# Tuning a minibinder against a bacterial pyrophosphohydrolase family protein

The target is a nucleoside triphosphate pyrophosphohydrolase family protein from Sulfobacillus thermosulfidooxidans. The site spans helices, strands and loops, mixing hydrophobic side chains with polar and charged ones.

Target sequence: MNNPLAQHLLTFLRDISNVDPPCFLTPSVIARAVQADPQDVFDTLVALSDHGLVTQHFDIRCPCCSYLFPYPAPEIDQAVICPACHHTFPIAYDHLMVRFALVSASSPMTISDAYNAVQTFHARHGFPVATGTRDELLLRLALMQEELGEIASVVTKAPRGADHTGFTQADWEHLTEELTDLLYLWLGTAVHCGWTPEEISQKFHAVHHKNMGRAPRHTALQHPHSESE

Starting 90-residue minibinder: MLWKAFDEVDELSPEERREAVEKALEKVGDDDDEDEFIKGVLRALKDGDEERRISIVIYYFLKNKDDDDDDVYELLEEILDRIYDLLFKN

Backbone model:
């Protein structure tokens, strides 16, 4: 995105993202703030969204009472209930409002976000959700074993690849991708077994607590001053 | 010009705008999602709601950009030209 308007929009959105609470702004407010034609702002916001640099937020205006409320991923004709007046209505195009904000680099995906993304993928492609069948579990174990083999291949080849001192940047990128593929498969197995993000979190804490209770394997000294923090 | 219809509607008096939109709405069918989009835009134009009409166009663009259609801008131009014709041609 080397468009001067795009750089101006990103700078403006970055400047306002430092306030609390963060602001989602309408295209008209953005156009006034950067003193640009609304059509150029439309084109630029769409391009920034395609590049993953801004995110959009949808609101619905109730046709009965005009109350404006947020609604993620609205679909035309979807029935909704106004939280203010309790009127039930199908979404129409003229009920919709859109606002934009910068995608935050400091807003990492949580375990729950990642679980939900994998669950959506399973639902979209017709994979079983919460079935726990033996045959599906065996398939998933085989897929994870295959992925472990790909990880091992990267690691065993990398020491012989570059200057004999370690991984190249390309090796690190490849390893990171393969490790992420394994995480994706692991989350898919949890979805298949019907484990919830809450159950995963609780189990992780229990395992962590157990591991922190183990004695160190090394005889290296620890500095006592870190205990007074 | 993606926005020609909007610019020309903004030059009308509120009463001229309402009348033009009401006549245009009578010509739109109920056949598909494009017709619902056109009616949504026309209703926003009738109310003079610049923010809502922009939001509707953005939503429609985002809805259709990931489908098999490689030229969503061309699609929007055709639809906005149809809206222009509904408002200003008999």
């Amino acid at each position: 995105m080397n468009n001067p308007l795009a750089q101006h929009l990103l700078t403006f959105l970055r400047d306002i993202s430092n306030v609390d609470p963060p602001c989602f702004l309408t295209p008209s407010v953005i156009a006034r703030a950067v003193q640009a034609d609304p059509q150029d702002v439309f084109d630029t916001l769409v391009a920034l969204s395609d590049h993953g640099l801004v995110t959009q937020h949808f609101d619905i205006r109730c046709p009965c009472c005009s109350y404006l409320f947020p609604y993620p991923a609205p679909e035309i004709d979807q029935a909704v209930i106004c939280p203010a007046c309790h009127h039930t209505f199908p979404i129409a195009y003229d009920h919709l409002m859109v606002r934009f904000a910068l995608v935050s680099a400091s807003s990492p995906m949580t375990i729950s976000d990642a679980y939900n993304a994998v669950q959506t993928f399973h639902a979209r492609h017709g994979f079983p959700v919460a079935t726990g069948t033996r045959d599906e579990l065996l398939l998933r174990l085989a897929l994870m074993q295959e992925e472990l083999g790909e990880i091992a291949s990267v690691v065993t080849k990398a020491p012989r690849g570059a200057d004999h001192t370690g991984f190249t940047q390309a090796d690190w990128e490849h390893l990171t991708e393969e490790l992420t593929d394994l995480l994706y498969l692991w989350l898919g197995t949890a979805v298949h077994c019907g484990w919830t993000p809450e159950e995963i979190s609780q189990k992780f804490h229990a395992v962590h607590h157990k591991n922190m209770g183990r004695a160190p394997r090394h005889t290296a000294l620890q500095h006592p001053h870190s205990e007074s923090e | 010009m993606l926005w020609k219809a909007f610019d020309e509607v903004d030059e009308l008096s509120p009463e001229e705008r309402r009348e033009a939109v009401e006549k245009a709405l009578e010509k739109v069918g109920d056949d598909d999602d494009e017709d619902e989009f056109i009616k949504g835009v026309l209703r926003a134009l009738k109310d003079g709601d610049e923010e809502r009409r922009i939001s509707i166009v953005i939503y429609y663009f985002l809805k259709n950009k990931d489908d098999d259609d490689d030229d969503v801008y061309e699609l929007l131009e055709e639809i906005l030209d149809r809206i222009y014709d509904l408002l200003f041609k008999n």

All structures and changes in binding described here are computed predictions, with no measurement behind them.

## 1. p.Met1Asp/p.Glu36Leu

Binder Met1 grazes target Gln39, and Glu36, in helix 3, rests against target Tyr93. With these mutations, the binder is predicted to bind far less tightly. No reliable pose emerges, so contacts cannot explain the loss.

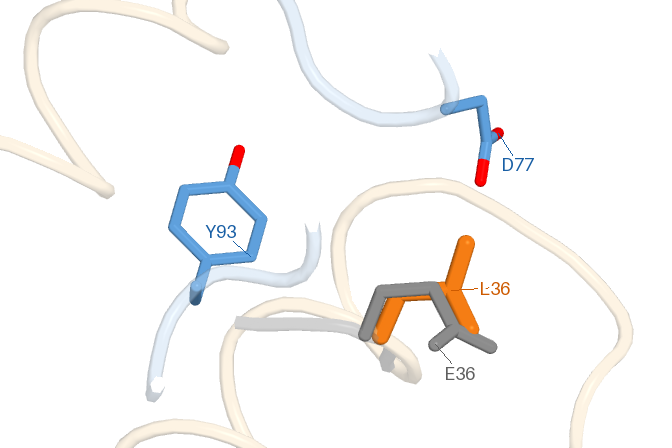
The p.Glu36Leu mutation overlaid on the earlier pose, with the old side chain gray, the new one orange, and target Asp77 and Tyr93 blue. These views use one predicted model apiece and draw its polar contacts as dashes; the description keeps to bonds found in a majority of the models.

## 2. p.Glu51Gly/p.Lys63Arg

In binder helix 4, Glu51 hydrogen-bonds to target Thr26 and Ser28, and Lys63 to target Tyr93. Computationally, this variant compares very unfavorably with the starting design. Its placement is uncertain, but glycine cannot supply the side-chain hydrogen bonds and may loosen the helix.

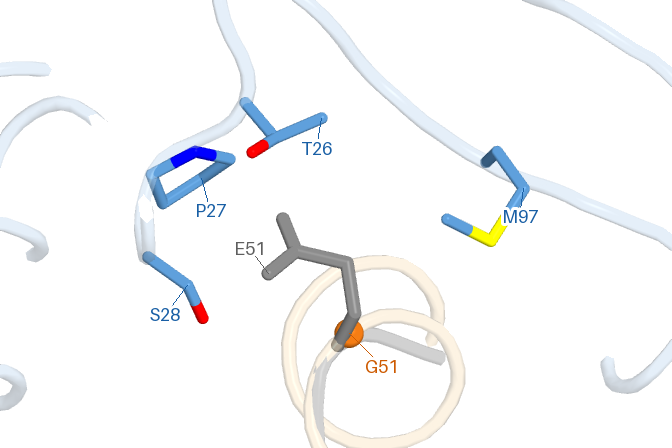
The p.Glu51Gly mutation on the earlier pose, near target Thr26 and Ser28.

## 3. p.Asp33Glu/p.Phe37Asn/p.Tyr60Trp

Binder Asp33, Phe37 and Tyr60 all touch target Tyr93, with Asp33 adding a hydrogen bond. For this variant, predicted affinity falls sharply. There is no dependable pose, though changing three neighbors of one ring plausibly disrupts the fit around it.

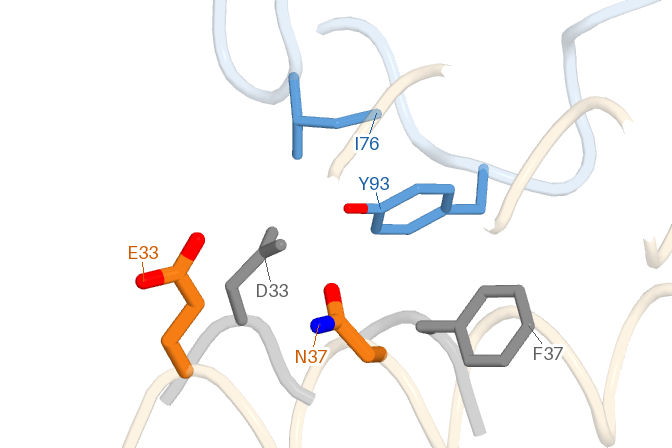
The p.Asp33Glu/p.Phe37Asn mutations on the earlier pose, near target Ile76 and Tyr93.

## 4. p.Leu2Phe/p.Asp33Ser/p.Lys63Glu

Binder Leu2 brushes target Gln39, while Asp33 and Lys63 both hydrogen-bond to target Tyr93. Introducing these mutations greatly decreases modelled affinity, and the starting design stays. The pose is unresolved; lost hydrogen bonds or a new negative charge near target Glu75 could contribute.

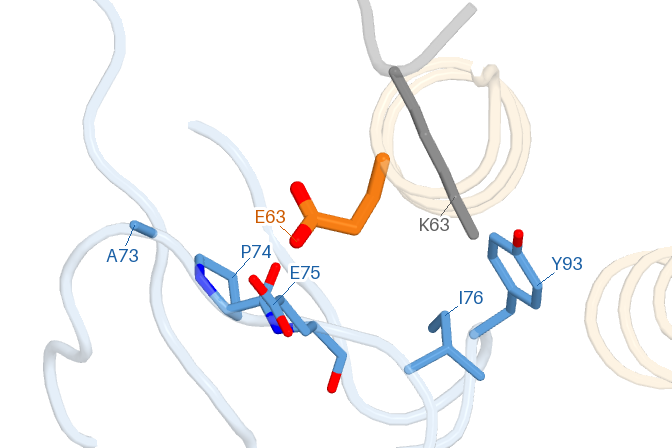
The p.Lys63Glu mutation on the earlier pose, near target Glu75 and Tyr93.

## 5. p.Ile54Tyr

Ile54, in binder helix 4, lies against target Pro27. Where this mutation is made, predicted affinity climbs, and the variant becomes the best design so far. Tyr54 reaches target Pro38, Gln39 and Phe42. Its larger ring probably covers this helical surface better, outweighing a new close approach between binder Asp69 and the like-charged target Asp50.

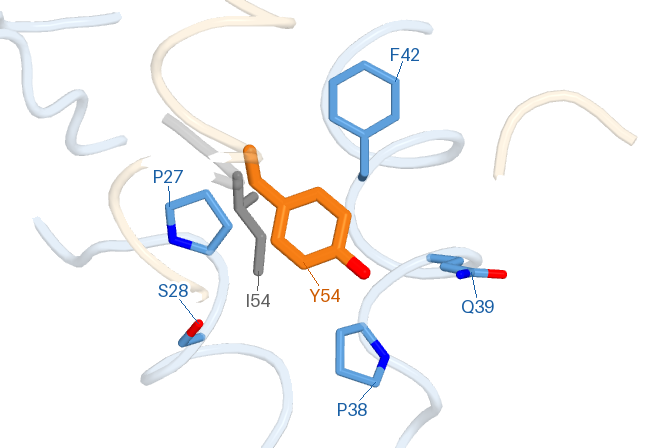
The p.Ile54Tyr mutation with target Pro27, Pro38, Gln39 and Phe42.

## 6. p.Asp33Glu/p.Tyr73His

Binder Asp33 hydrogen-bonds to target Tyr93, and Tyr73, in helix 5, now touches target Val46. With this pair, the binder is predicted to bind less tightly. Glu33 keeps the hydrogen bond, but binder Lys63 loses its own to the same tyrosine, and His73 only skims target Asp43. Either the missing bond or the reduced packing could be responsible.

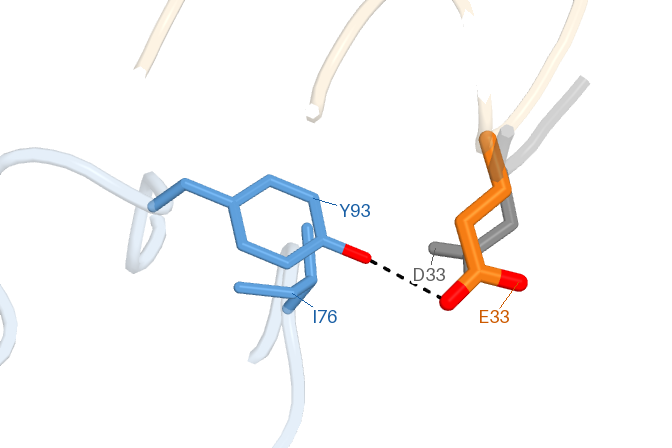
The p.Asp33Glu mutation with target Ile76 and Tyr93.

## 7. p.Tyr54Phe/p.Ile56Val

Binder Tyr54 covers target Pro38, Gln39 and Phe42, while Ile56 meets target Tyr93 and Asp94. Computationally, this variant binds far less favorably than the best design so far. Only a hydroxyl and one carbon are removed, yet no convincing pose remains to show which matters.

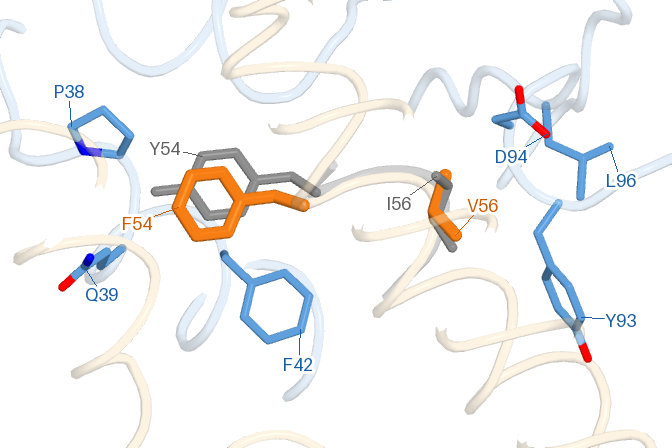
The p.Tyr54Phe/p.Ile56Val mutations on the earlier pose, near target Pro38, Phe42, Tyr93 and Asp94.

## 8. p.Asp7Phe/p.Asp33Thr/p.Arg43Tyr

Binder Asp7 and Asp33 hydrogen-bond to target Gln39 and Tyr93 respectively, and binder Arg43 forms a salt bridge with target Asp94. For this variant, computed affinity falls. Phe7 makes no lasting contact, Thr33 scarcely reaches target Tyr93, and Tyr43 retains packing alone. Binder Lys63 also switches from target Tyr93 to Glu75, a new salt bridge that apparently cannot offset the lost polar contacts.

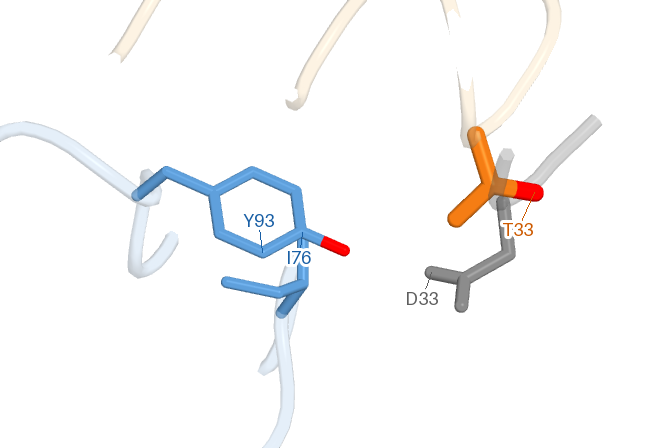
The p.Asp33Thr mutation with target Ile76 and Tyr93.

## 9. p.Leu2Phe/p.Arg43Leu

Binder Leu2 now has no stable contact, while Arg43, in helix 3, pairs with target Asp94. Introducing both mutations increases predicted affinity, and they are carried forward. Phe2 lies against target Gln39 and Phe42, and Leu43 still touches target Asp94. Binder Trp3 and Tyr54 gain contacts with target Pro38 and Pro27 respectively. The added packing may more than repay the lost salt bridge.

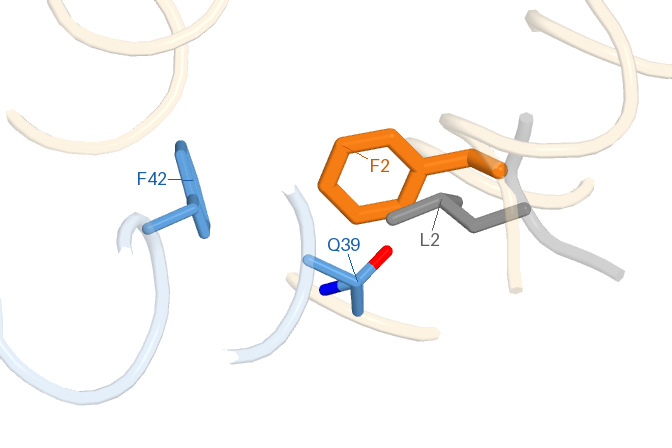
The p.Leu2Phe mutation near target Gln39 and Phe42, with the old binder overlaid on the new pose.

## 10. p.Glu36Lys/p.Glu51Asp/p.Ile58Met

Binder Glu36 touches target Tyr93, Glu51 hydrogen-bonds to target Thr26, and Ile58 sits among target Pro27, Phe42 and Phe100. Where these mutations are made, modelled affinity climbs, and all three are kept.

Lys36 adds a salt bridge to target Asp77. Asp51 pairs with target Arg32 and hydrogen-bonds to target Thr26 and Ser28. Flexible Met58 fits against target Phe42, Val46, Val98 and Phe100. Better charge pairing and hydrophobic fit may both help, although much of the packing gained in variant 9 disappears.

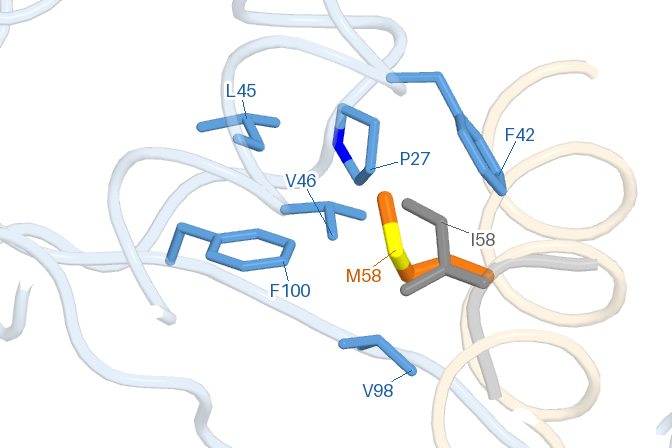
The p.Ile58Met mutation with target Phe42, Val46, Val98 and Phe100.

## 11. p.Lys36Thr/p.Lys63Trp

Binder Lys36 pairs with target Asp77, and Lys63 hydrogen-bonds to target Tyr93. With these mutations, the binder is predicted to bind about as tightly, and neither is adopted. Both polar contacts go, but Thr36 still touches target Tyr93. New packing, from Trp63 onto target Glu75 and binder Tyr59 onto target Pro74, may compensate.

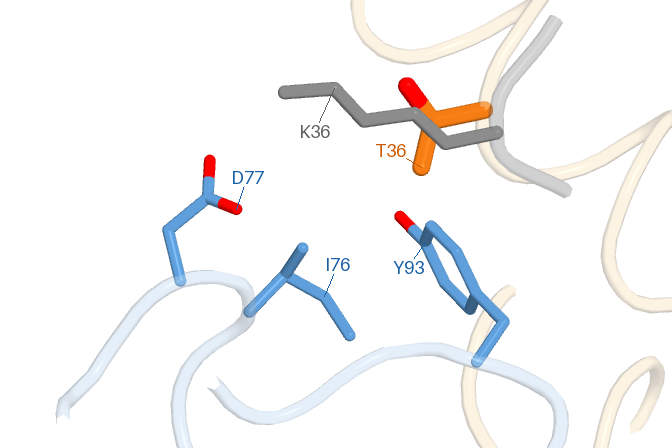
The p.Lys36Thr mutation with target Ile76, Asp77 and Tyr93.

## 12. p.Ser55Ile/p.Met58Phe

In binder helix 4, Ser55 hydrogen-bonds to the backbone of target Val98, and Met58 occupies the adjoining hydrophobic patch. Computationally, this variant compares very unfavorably with the best design so far. Both new side chains make contact, but isoleucine has no hydroxyl for that bond. Binder Ile56 also loses target Asp94, and Lys63 its bond to target Tyr93, suggesting that the extra bulk shifts the helix.

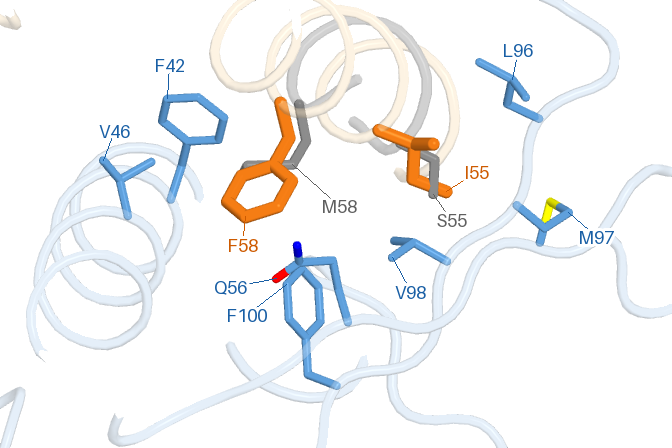
The p.Ser55Ile/p.Met58Phe mutations with target Phe42, Met97, Val98 and Phe100.

## 13. p.Phe2Asp/p.Lys36Tyr/p.Leu62Met

Binder Phe2 no longer holds a steady contact, Lys36 pairs with target Asp77, and Leu62 touches target Gln56 and Phe58. For this variant, predicted affinity stays about level, and it is set aside. Asp2 is unengaged, Tyr36 keeps only target Tyr93, and Met62 only target Gln56. Binder Lys65 loses its salt bridge to target Asp50, but new hydrogen bonds from binder Met1 and Trp3 to target Asp43 may balance these losses.

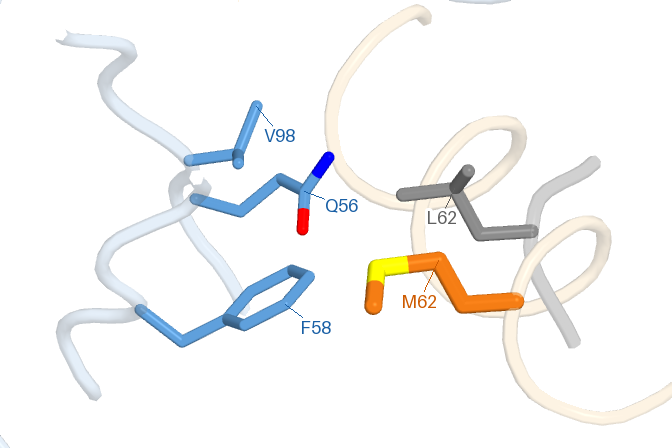
The p.Leu62Met mutation with target Gln56, Phe58 and Val98.

## 14. p.Phe61Met

Phe61, in binder helix 4, leans on target Val46. Where methionine replaces it, computed affinity is roughly preserved, and phenylalanine stays. Met61 reaches target Phe42 and Val46, while binder Met58 loses the latter, so contacts seem mainly to be redistributed.

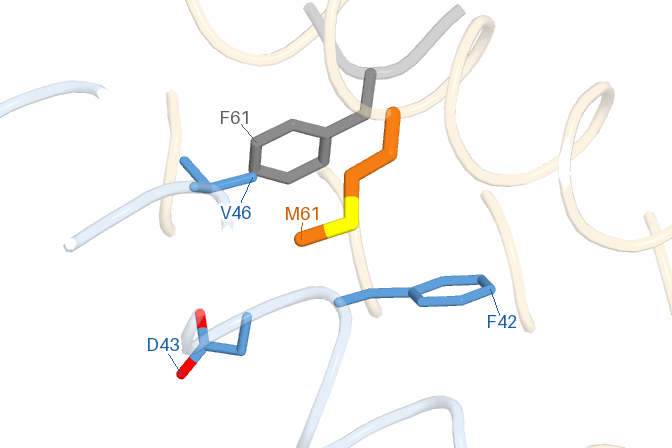
The p.Phe61Met mutation with target Phe42, Asp43 and Val46.

## 15. p.Glu50Asp

Binder Glu50, at the start of helix 4, forms a salt bridge with target Arg32. Introducing aspartate leaves predicted affinity essentially unchanged, and it is not kept. The shorter side chain merely grazes target Ser28. The bridge may be dispensable because binder Asp51 also pairs with that arginine.

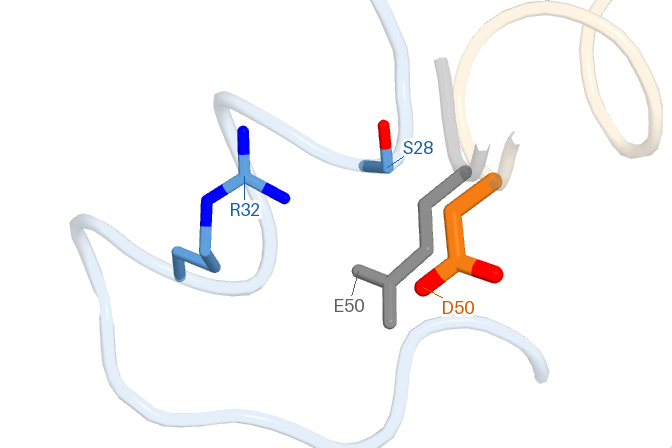
The p.Glu50Asp mutation with target Ser28 and Arg32.

## What this target wants

The best design overall is variant 10, carrying p.Leu2Phe/p.Glu36Lys/p.Arg43Leu/p.Glu51Asp/p.Ile54Tyr/p.Ile58Met. It is predicted to bind far better than the start, with a confidently modelled interface.

Final sequence: MFWKAFDEVDELSPEERREAVEKALEKVGDDDDEDKFIKGVLLALKDGDEDRRYSIVMYYFLKNKDDDDDDVYELLEEILDRIYDLLFKN

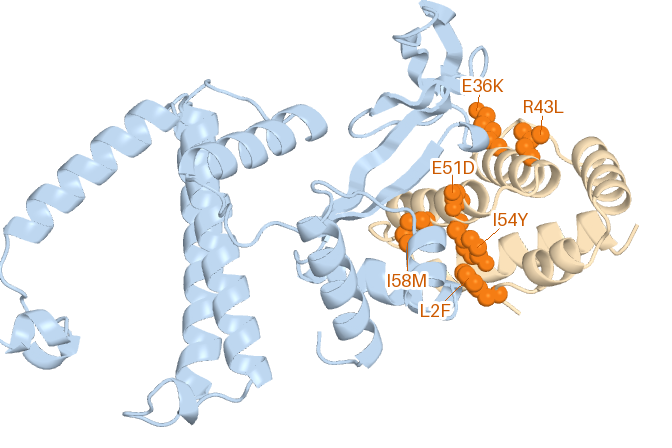
The final complex, with the target pale blue, the binder pale orange, and mutated side chains as orange spheres.

The predictions favor an interface built on binder helix 4. Tyrosine at 54, facing target Pro38, is the only gain traced to a single mutation. Combined mutations support a small hydrogen-bonding serine at 55, a flexible methionine at 58, and complementary charges at the edges: aspartate at 51 for target Arg32 and, less strictly, lysine at 36 for target Asp77.

They also favor keeping binder Asp33, Phe37, Ile56, Tyr59 and Tyr60 around target Tyr93. Every variant altering this group fares worse, although none isolates one member and Tyr59 is untested. Binder positions 2, 50 and 61 appear more tolerant. Changes to avoid, each seen only in combination, include glycine at 51, added bulk at 55 and 58 together, and trimming 54 and 56 together.